The target is a glyoxalase/bleomycin resistance protein/dioxygenase superfamily protein from Mycobacteriales.

Target sequence: MKAEDLFHMGIVSDDPSATREQLTALLGYEWGPAIGGPTAVTLPSGEVTLEFGCSYSVSVPRLEVVAAIPGTLWEPVAGSGIHHLGYWSDDIGADTAELVRGGYVVEATRSAGGLPFFAFLRGDNGIRMELVTRAAEPMMQPCWAAQS

Starting minibinder: MFTFRYKKIIIEVKSPEVENNPEKYSEIFSKTLERFDDLLDGDDEKLVKGILELLNFINIKDLKEKVYLEK

This is the structural model for those sequences.
């Protein structure tokens, strides 16, 4: 995993529409379609199904705005307002193990067809990283396509 | 109806977005299936499940899809 693999910054918001509208009005951000839905996620406490709602910017450097899920790691962040740094990974298992050796703790994982799809990890310094499998990159292209 | 075939896997999609952009989505499906197939070592049942889960997450507007093994 390399610095160049950073592909998005995530923001968690209690009012995603208002957040997107403000970023558009102030900075000219354009937004792809709403994505998500019921998604099985593995937490330290076990597997749960969570209702995700998120949008990626068409604009780069890319942002992701995620609807808050109270009681989970997907809650708004005081201070910076940045929830996570999202990286492409060619081997989520290996990259997760390396981050854990560096003092990071796994907060959530998701699989697709038994392959790791994403992993969220957080360090003692407060940095939260999301690893996303690069194998899914082609399928994710519509997530940041301009809406007609 | 858009239909895409990869080995024994059939993807059937009903969506104006996909049907109006068949070359784009053929490329998307081809690249994704090739990468997942390599990582799954040819486990076709896991591949079908993985692709279906990805399609459900990206939530293409008005999408109805089936992903299954031929015979």
């Amino acid at each position: 995993m390399k610095a160049e693999d950073l592909f998005h910054m995530g923001i968690v918001s209690d009012d995603p529409s208002a957040t997107r509208e403000q970023l558009t009005a102030l900075l000219g951000y354009e937004w792809g379609p709403a994505i998500g839905g019921p998604t099985a996620v593995t937490l330290p406490s076990g597997e749960v199904t969570l209702e995700f709602g998120c949008s990626y910017s068409v604009s780069v450097p890319r942002l992701e705005v995620v609807a808050a899920i109270p009681g989970t790691l997907w809650e708004p962040v005081a201070g910076s307002g940045i929830h996570h740094l999202g990286y492409w990974s060619d081997d989520i298992g290996a990259d997760t193990a390396e981050l854990v050796r560096g003092g990071y703790v796994v907060e959530a994982t998701r699989s697709a067809g038994g392959l790791p799809f994403f992993a969220f990890l957080r360090g003692d310094n407060g940095i939260r990283m999301e690893l996303v499998t690069r194998a899914a990159e082609p399928m994710m292209q519509p997530c940041w396509a301009a809406q007609s | 109806m858009f239909t895409f075939r990869y080995k024994k896997i059939i993807i059937e999609v009903k969506s104006p977005e996909v049907e109006n952009n068949p070359e784009k989505y053929s490329e998307i499906f081809s690249k994704t299936l090739e990468r997942f197939d390599d990582l799954l070592d040819g486990d076709d049942e896991k591949l079908v499940k993985g692709i279906l889960e990805l399609l459900n997450f990206i939530n293409i507007k008005d999408l109805k899809e089936k992903v299954y093994l031929e015979k």

All structures and binding outcomes here are computed, not measured.

## An amide at 36

What does F36→N do in the binder's second helix? It makes a poorer predicted binder. The ring lies against target L115, A135 and A136, whereas asparagine only hydrogen-bonds to the A135 backbone. That bond probably cannot repay the lost nonpolar contact, and F36 stays.

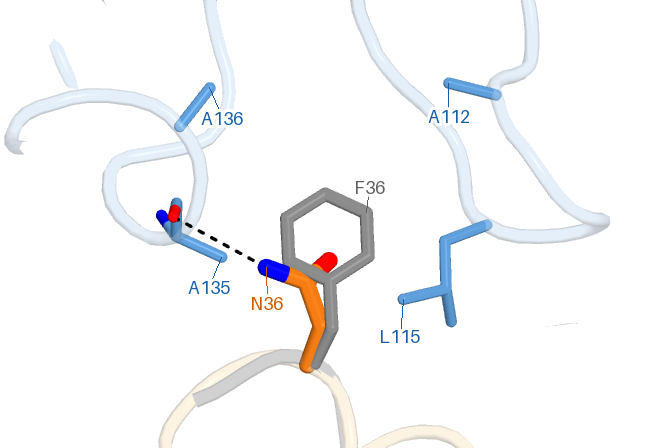
F36→N by target L115, A135 and A136, with the old side chain gray, the new orange and target residues blue. Throughout, dashed lines are the polar contacts of just the one model drawn; the text counts only contacts that most of the models share.

## Shortening 35

And R35→N, next door? This mutant is a better predicted binder and becomes the parent sequence. Arginine bonds to the target's R134 backbone and touches A135 and P138. Asparagine touches A135 and bonds to its backbone, perhaps with less flexibility to surrender on binding.

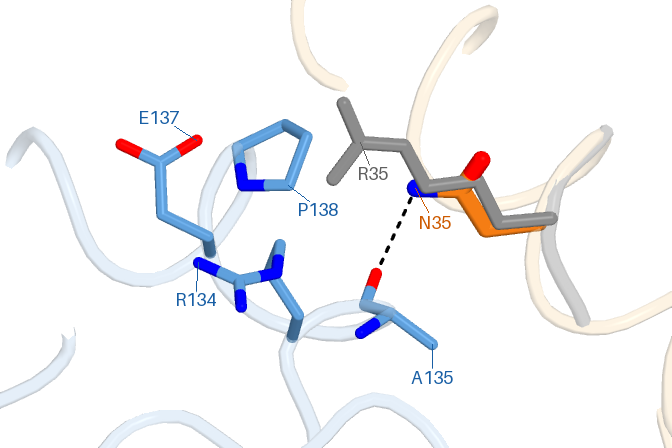
R35→N beside target R134, A135 and P138.

## Tyrosine at 54

How does N35→Q/K46→N/L54→Y/I60→S fare? It is a far poorer predicted binder, with no reliable placement on the target. In the parent sequence, L54 of the third helix nestles among target F117, A136 and M139. A bulkier, more polar tyrosine may not fit, though the other mutations could share the blame.

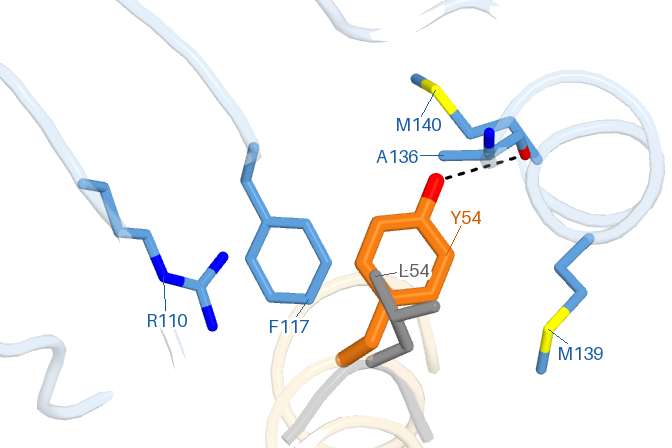
L54→Y among target F117, A136 and M139.

## Nonpolar swaps in the third helix

What comes of L47→I/I51→F/L55→I/I58→V? A better predicted binder results, and all four mutations enter the parent sequence. F51 reaches target M139, which I51 did not. Binder residues 55 and 58 keep their contacts with M139 and, for 58, C143, while 47 stays off the interface.

Elsewhere, binder E53 trades a bond to the target's G113 backbone for a salt bridge with R110, and binder N59 bonds to the target's A34 backbone. Fuller burial of the methionine plausibly helps, but no single mutation can take the credit.

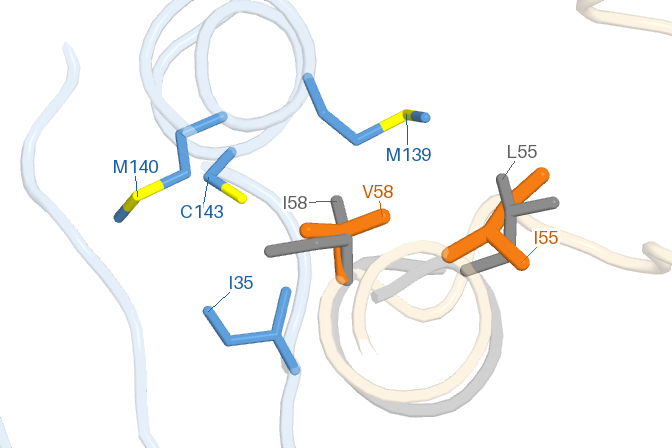
I58→V/L55→I near target M139 and C143.

## Arginines at 46 and 49

Does K46→R/K49→R matter? Predicted binding is about the same, so the lysines stay. Old and new side chains alike are long, positive and in contact with target loop residue G113.

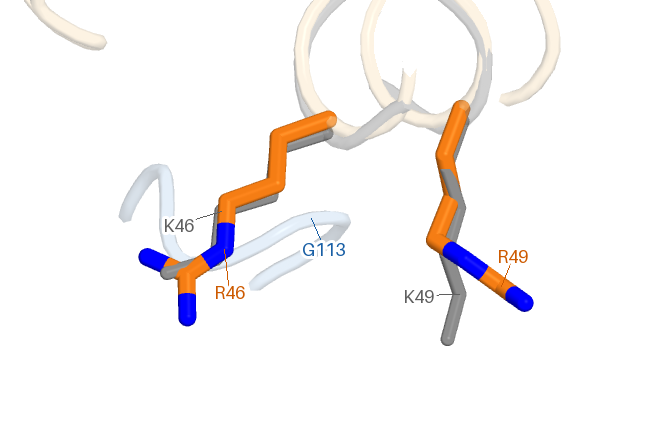
K46→R/K49→R beside target G113.

## Added bulk at 40 and 50

What about L40→F/G50→A? The mutant is neither a better nor a poorer predicted binder, and is set aside. F40 keeps target L115 and adds A112 and G113, while A50 settles against target A112 and F117. Losses elsewhere, including binder F36's contact with target L115, may cancel these gains.

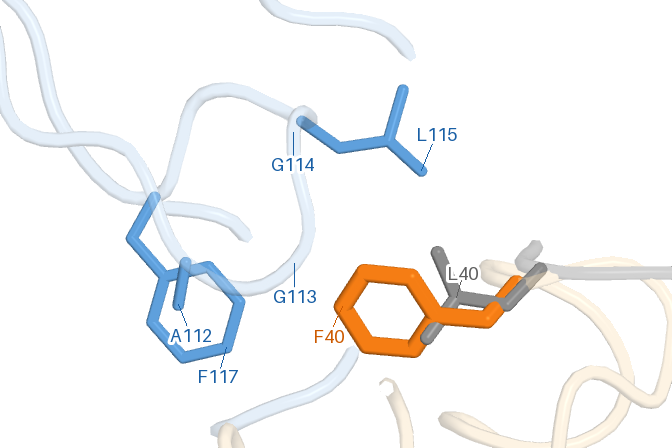
L40→F by target A112, G113 and L115.

## Redistributing rings

Where does I28→F/K49→H/F51→W/F57→D lead? To a much poorer predicted binder, whose bound position is uncertain. Aspartate puts a charge where the F57 ring lay against target I35, G36 and R110, and larger residues at 28 and 51 might crowd target M139. These possibilities cannot be separated.

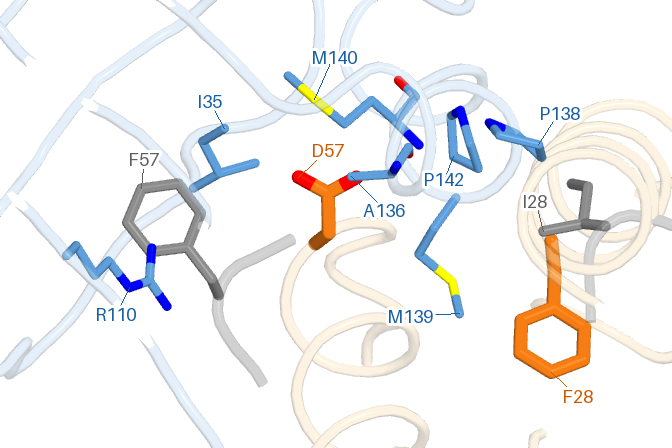
F57→D/I28→F laid onto the parent sequence's pose, near target I35, R110, M139 and P142.

## Reversing a charge

What happens with E53→K? The mutant is a comparable predicted binder, and E53 stays. Lysine still touches target A112 but gives up F117 and the salt bridge to R110, suggesting that this bridge contributes little overall.

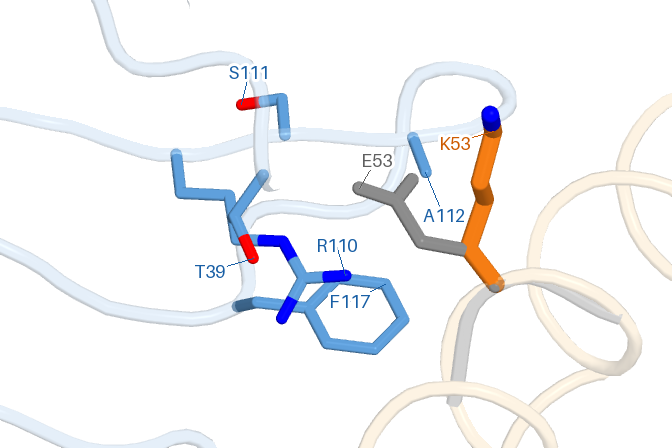
E53→K near target R110, A112 and F117.

## An amide at 49

Does K49→N shift anything? Predicted binding hardly moves, and the parent sequence stands. Asparagine only grazes target G113, where lysine rested, so that contact appears dispensable.

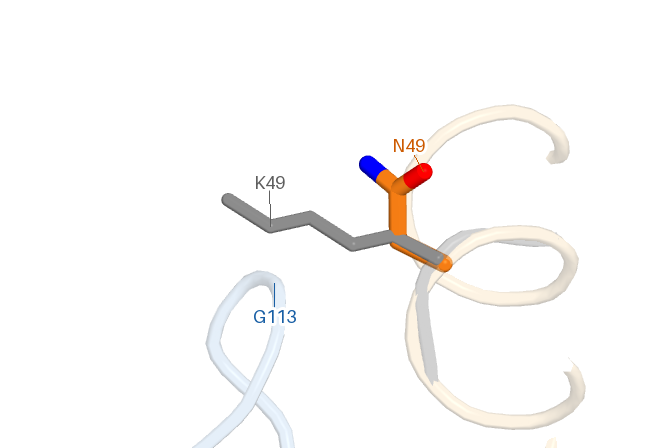
K49→N beside target G113.

## A larger ring at 57

How does F57→W compare? It is about as good a predicted binder, and is not adopted. Tryptophan retains target I35, G36 and R110, including the backbone-to-backbone bond with G36, and also reaches C54. The site seems to accept a larger ring without rewarding it.

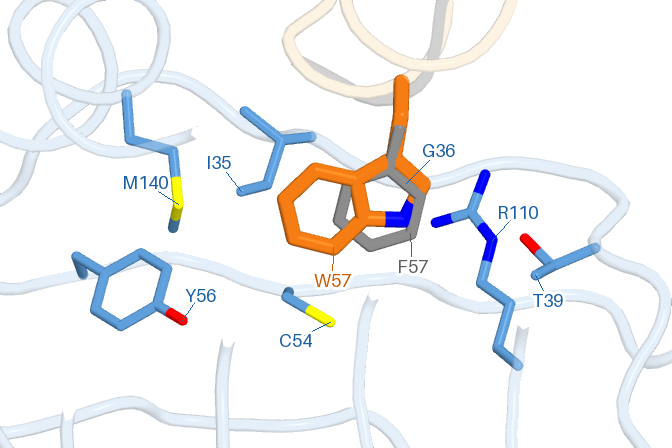
F57→W among target I35, G36, C54 and R110.

## Methionine at 32

What follows from T32→M in the second helix? The mutant is a far poorer predicted binder. Threonine touches target M139 and hydrogen-bonds to its backbone. Methionine spreads over A136, P138 and M139 without that bond, and binder K46 and E53 lose contacts too. The longer side chain may disturb how the helices sit.

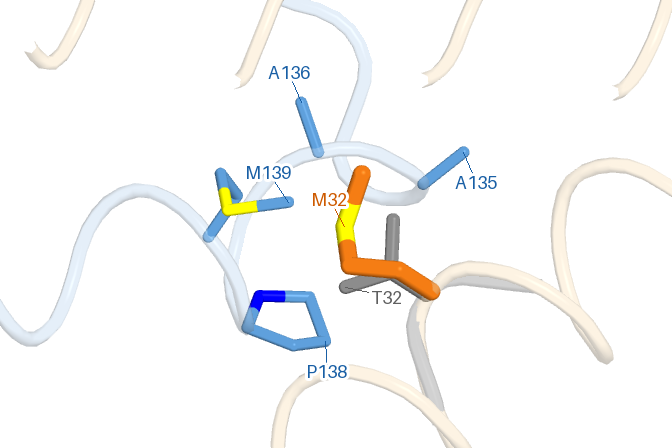
T32→M against target A136, P138 and M139.

## Lysines at 39 and 59

What does L39→K/I55→L/V58→I/N59→K bring? A similar predicted binder, which is not kept. K39 still touches target L115 and adds a bond to the D90 backbone, while K59 exchanges the target A34 bond for contact with I35. Positions 55 and 58 revert to their starting residues with the same partners, suggesting some freedom there.

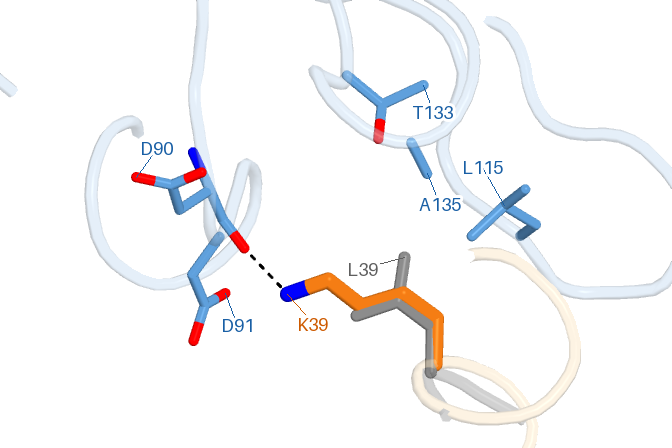
L39→K near target D90 and L115.

## Tyrosine at 36

And Y25→W/F36→Y/L40→V/E53→N? This is a poorer predicted binder. W25 and V40 retain target P142 and L115, respectively. Y36 and N53 both lose target F117, and a hydrogen bond replaces the R110 salt bridge. Thinner nonpolar contact may be responsible, but no mutation is isolated.

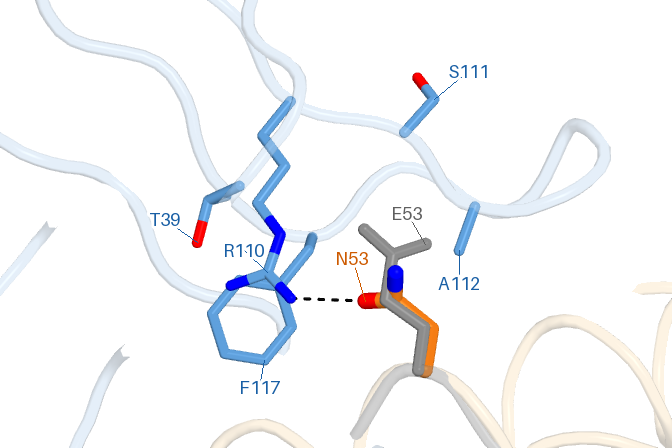
E53→N near target R110, A112 and F117.

## Histidine at 29, tyrosine at 40

How does F29→H/L40→Y/K46→D/F51→L turn out? It is a far poorer predicted binder. Y40 gains hydrogen bonds to target T133 and the P116 backbone, and D46 still meets target G113. However, target M139 loses binder residue 51 and faces a more polar ring at 29, which may outweigh the new bonds.

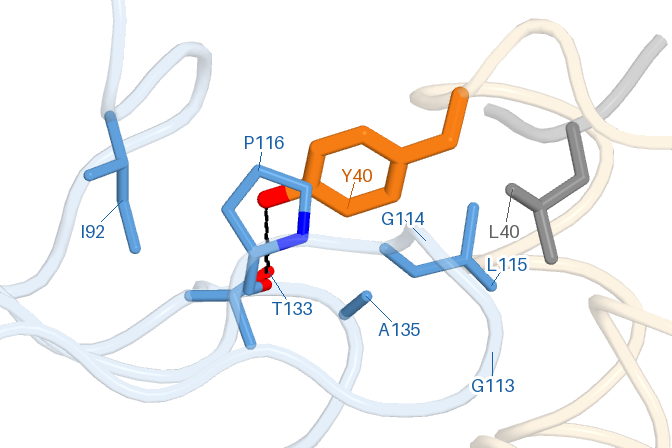
L40→Y by target L115, P116 and T133.

## Positive charge on the second helix

What is the effect of N35→R/D38→K/L39→K/F51→I? Predicted binding stays level, and the parent sequence is unchanged. R35 forms a salt bridge with target E137, and K39 bonds to the target's D90 backbone. K38 makes no lasting contact, and I51 lets go of target M139. Gains and losses may balance.

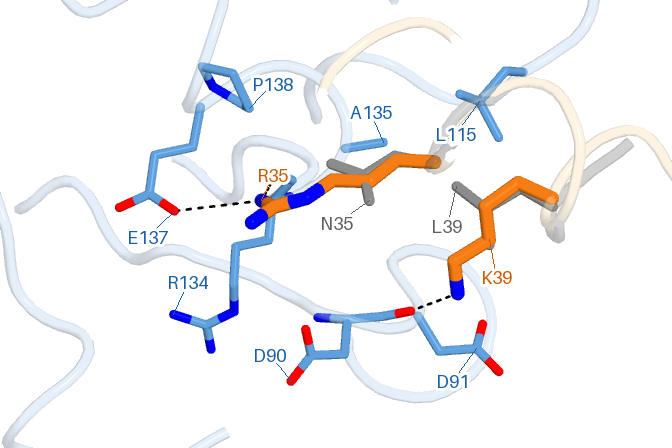
N35→R/L39→K near target D90, R134 and E137.

## Serine at 53, a ring at 60

What does E53→S/I60→F do? It gives a better predicted binder, which becomes the parent sequence. Serine replaces the salt bridge to target R110 with side-chain and backbone hydrogen bonds. In the binder's loop, F60 reaches target M139 and P142, where isoleucine had no stable contact. Either mutation could drive the gain.

Binder T32 also loses its bond to the target's M139 backbone, hinting that T32→M suffers more from bulk than from the missing bond.

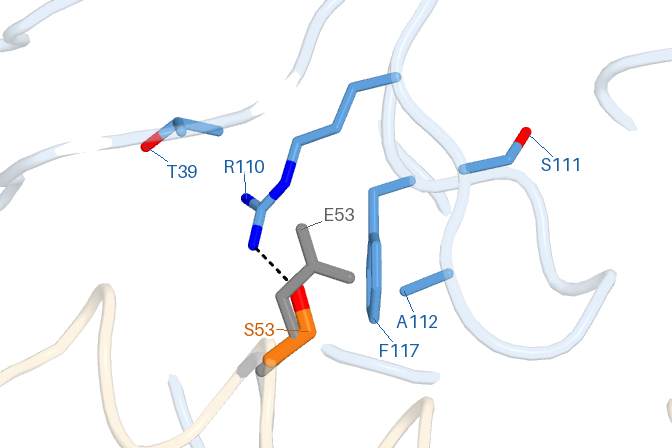
E53→S beside target R110 and F117.

## Alanines at 39 and 50

Does N35→R/L39→A/G50→A/V58→I make a difference? The mutant is an equivalent predicted binder and is not carried forward. A39 nearly loses target L115, but A50 picks it up, possibly compensating. R35 again pairs with target E137, and I58 reaches target M139, without evident net benefit.

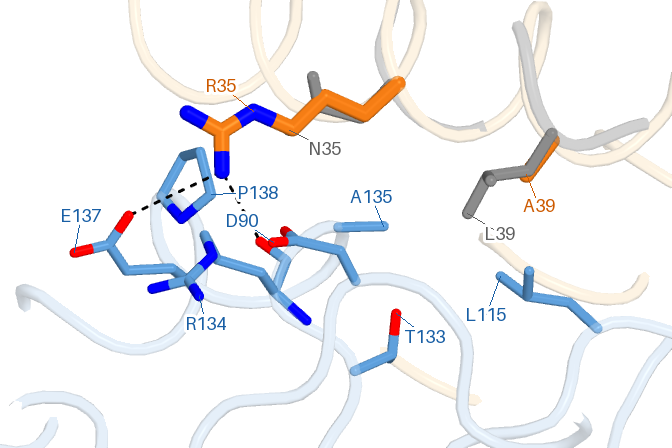
N35→R/L39→A near target L115, A135 and E137.

## Smaller residues at 36 and 57

What about F36→V/F57→S? It is a far poorer predicted binder, so both rings stay. V36 loses target F117 and A135 and merely brushes L115. S57 bonds to target R110 and touches F117 but abandons I35, G36 and F52. Lost aromatic coverage is the likely cause, though each position's share is unknown.

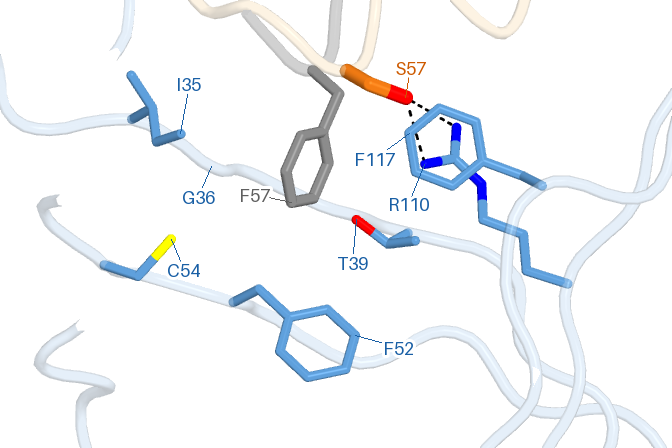
F57→S among target I35, G36, F52 and R110.

## What the target wants

The best design overall carries R35→N/L47→I/I51→F/E53→S/L55→I/I58→V/I60→F and is a far better predicted binder than the start, with a confidently modelled interface.

Its sequence: MFTFRYKKIIIEVKSPEVENNPEKYSEIFSKTLENFDDLLDGDDEKIVKGFLSLINFVNFKDLKEKVYLEK

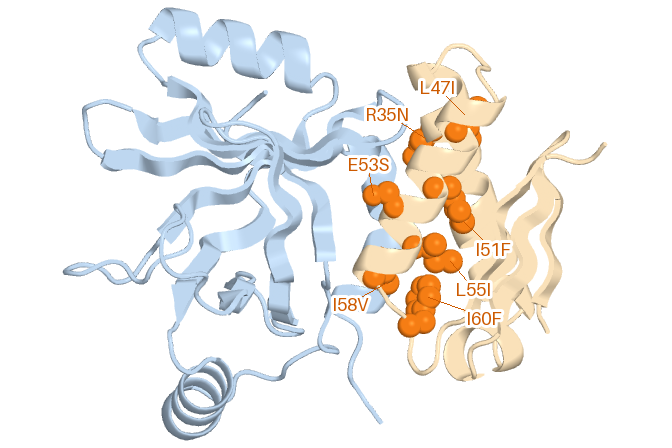
The final complex, with the target pale blue, the binder pale orange and side chains that differ from the start as orange spheres.

The predictions favor nonpolar enclosure of target M139, supplied here by binder F29, F51, L54 and F60, although these positions change only in combinations. They also favor phenylalanine at binder position 36, against target L115, F117 and A135, and phenylalanine or tryptophan at 57, against target I35, G36 and R110. Compact polar residues suit binder positions 32 (threonine), 35 (asparagine) and, alongside F60, 53 (serine). Binder positions 39, 46 and 49 appear more forgiving.

The predictions argue against stripping the rings from 36 and 57, lengthening 32 and, less certainly, enlarging 54. Extra hydrogen bonds and salt bridges do not reliably improve predicted binding, especially when they come at the cost of those rings.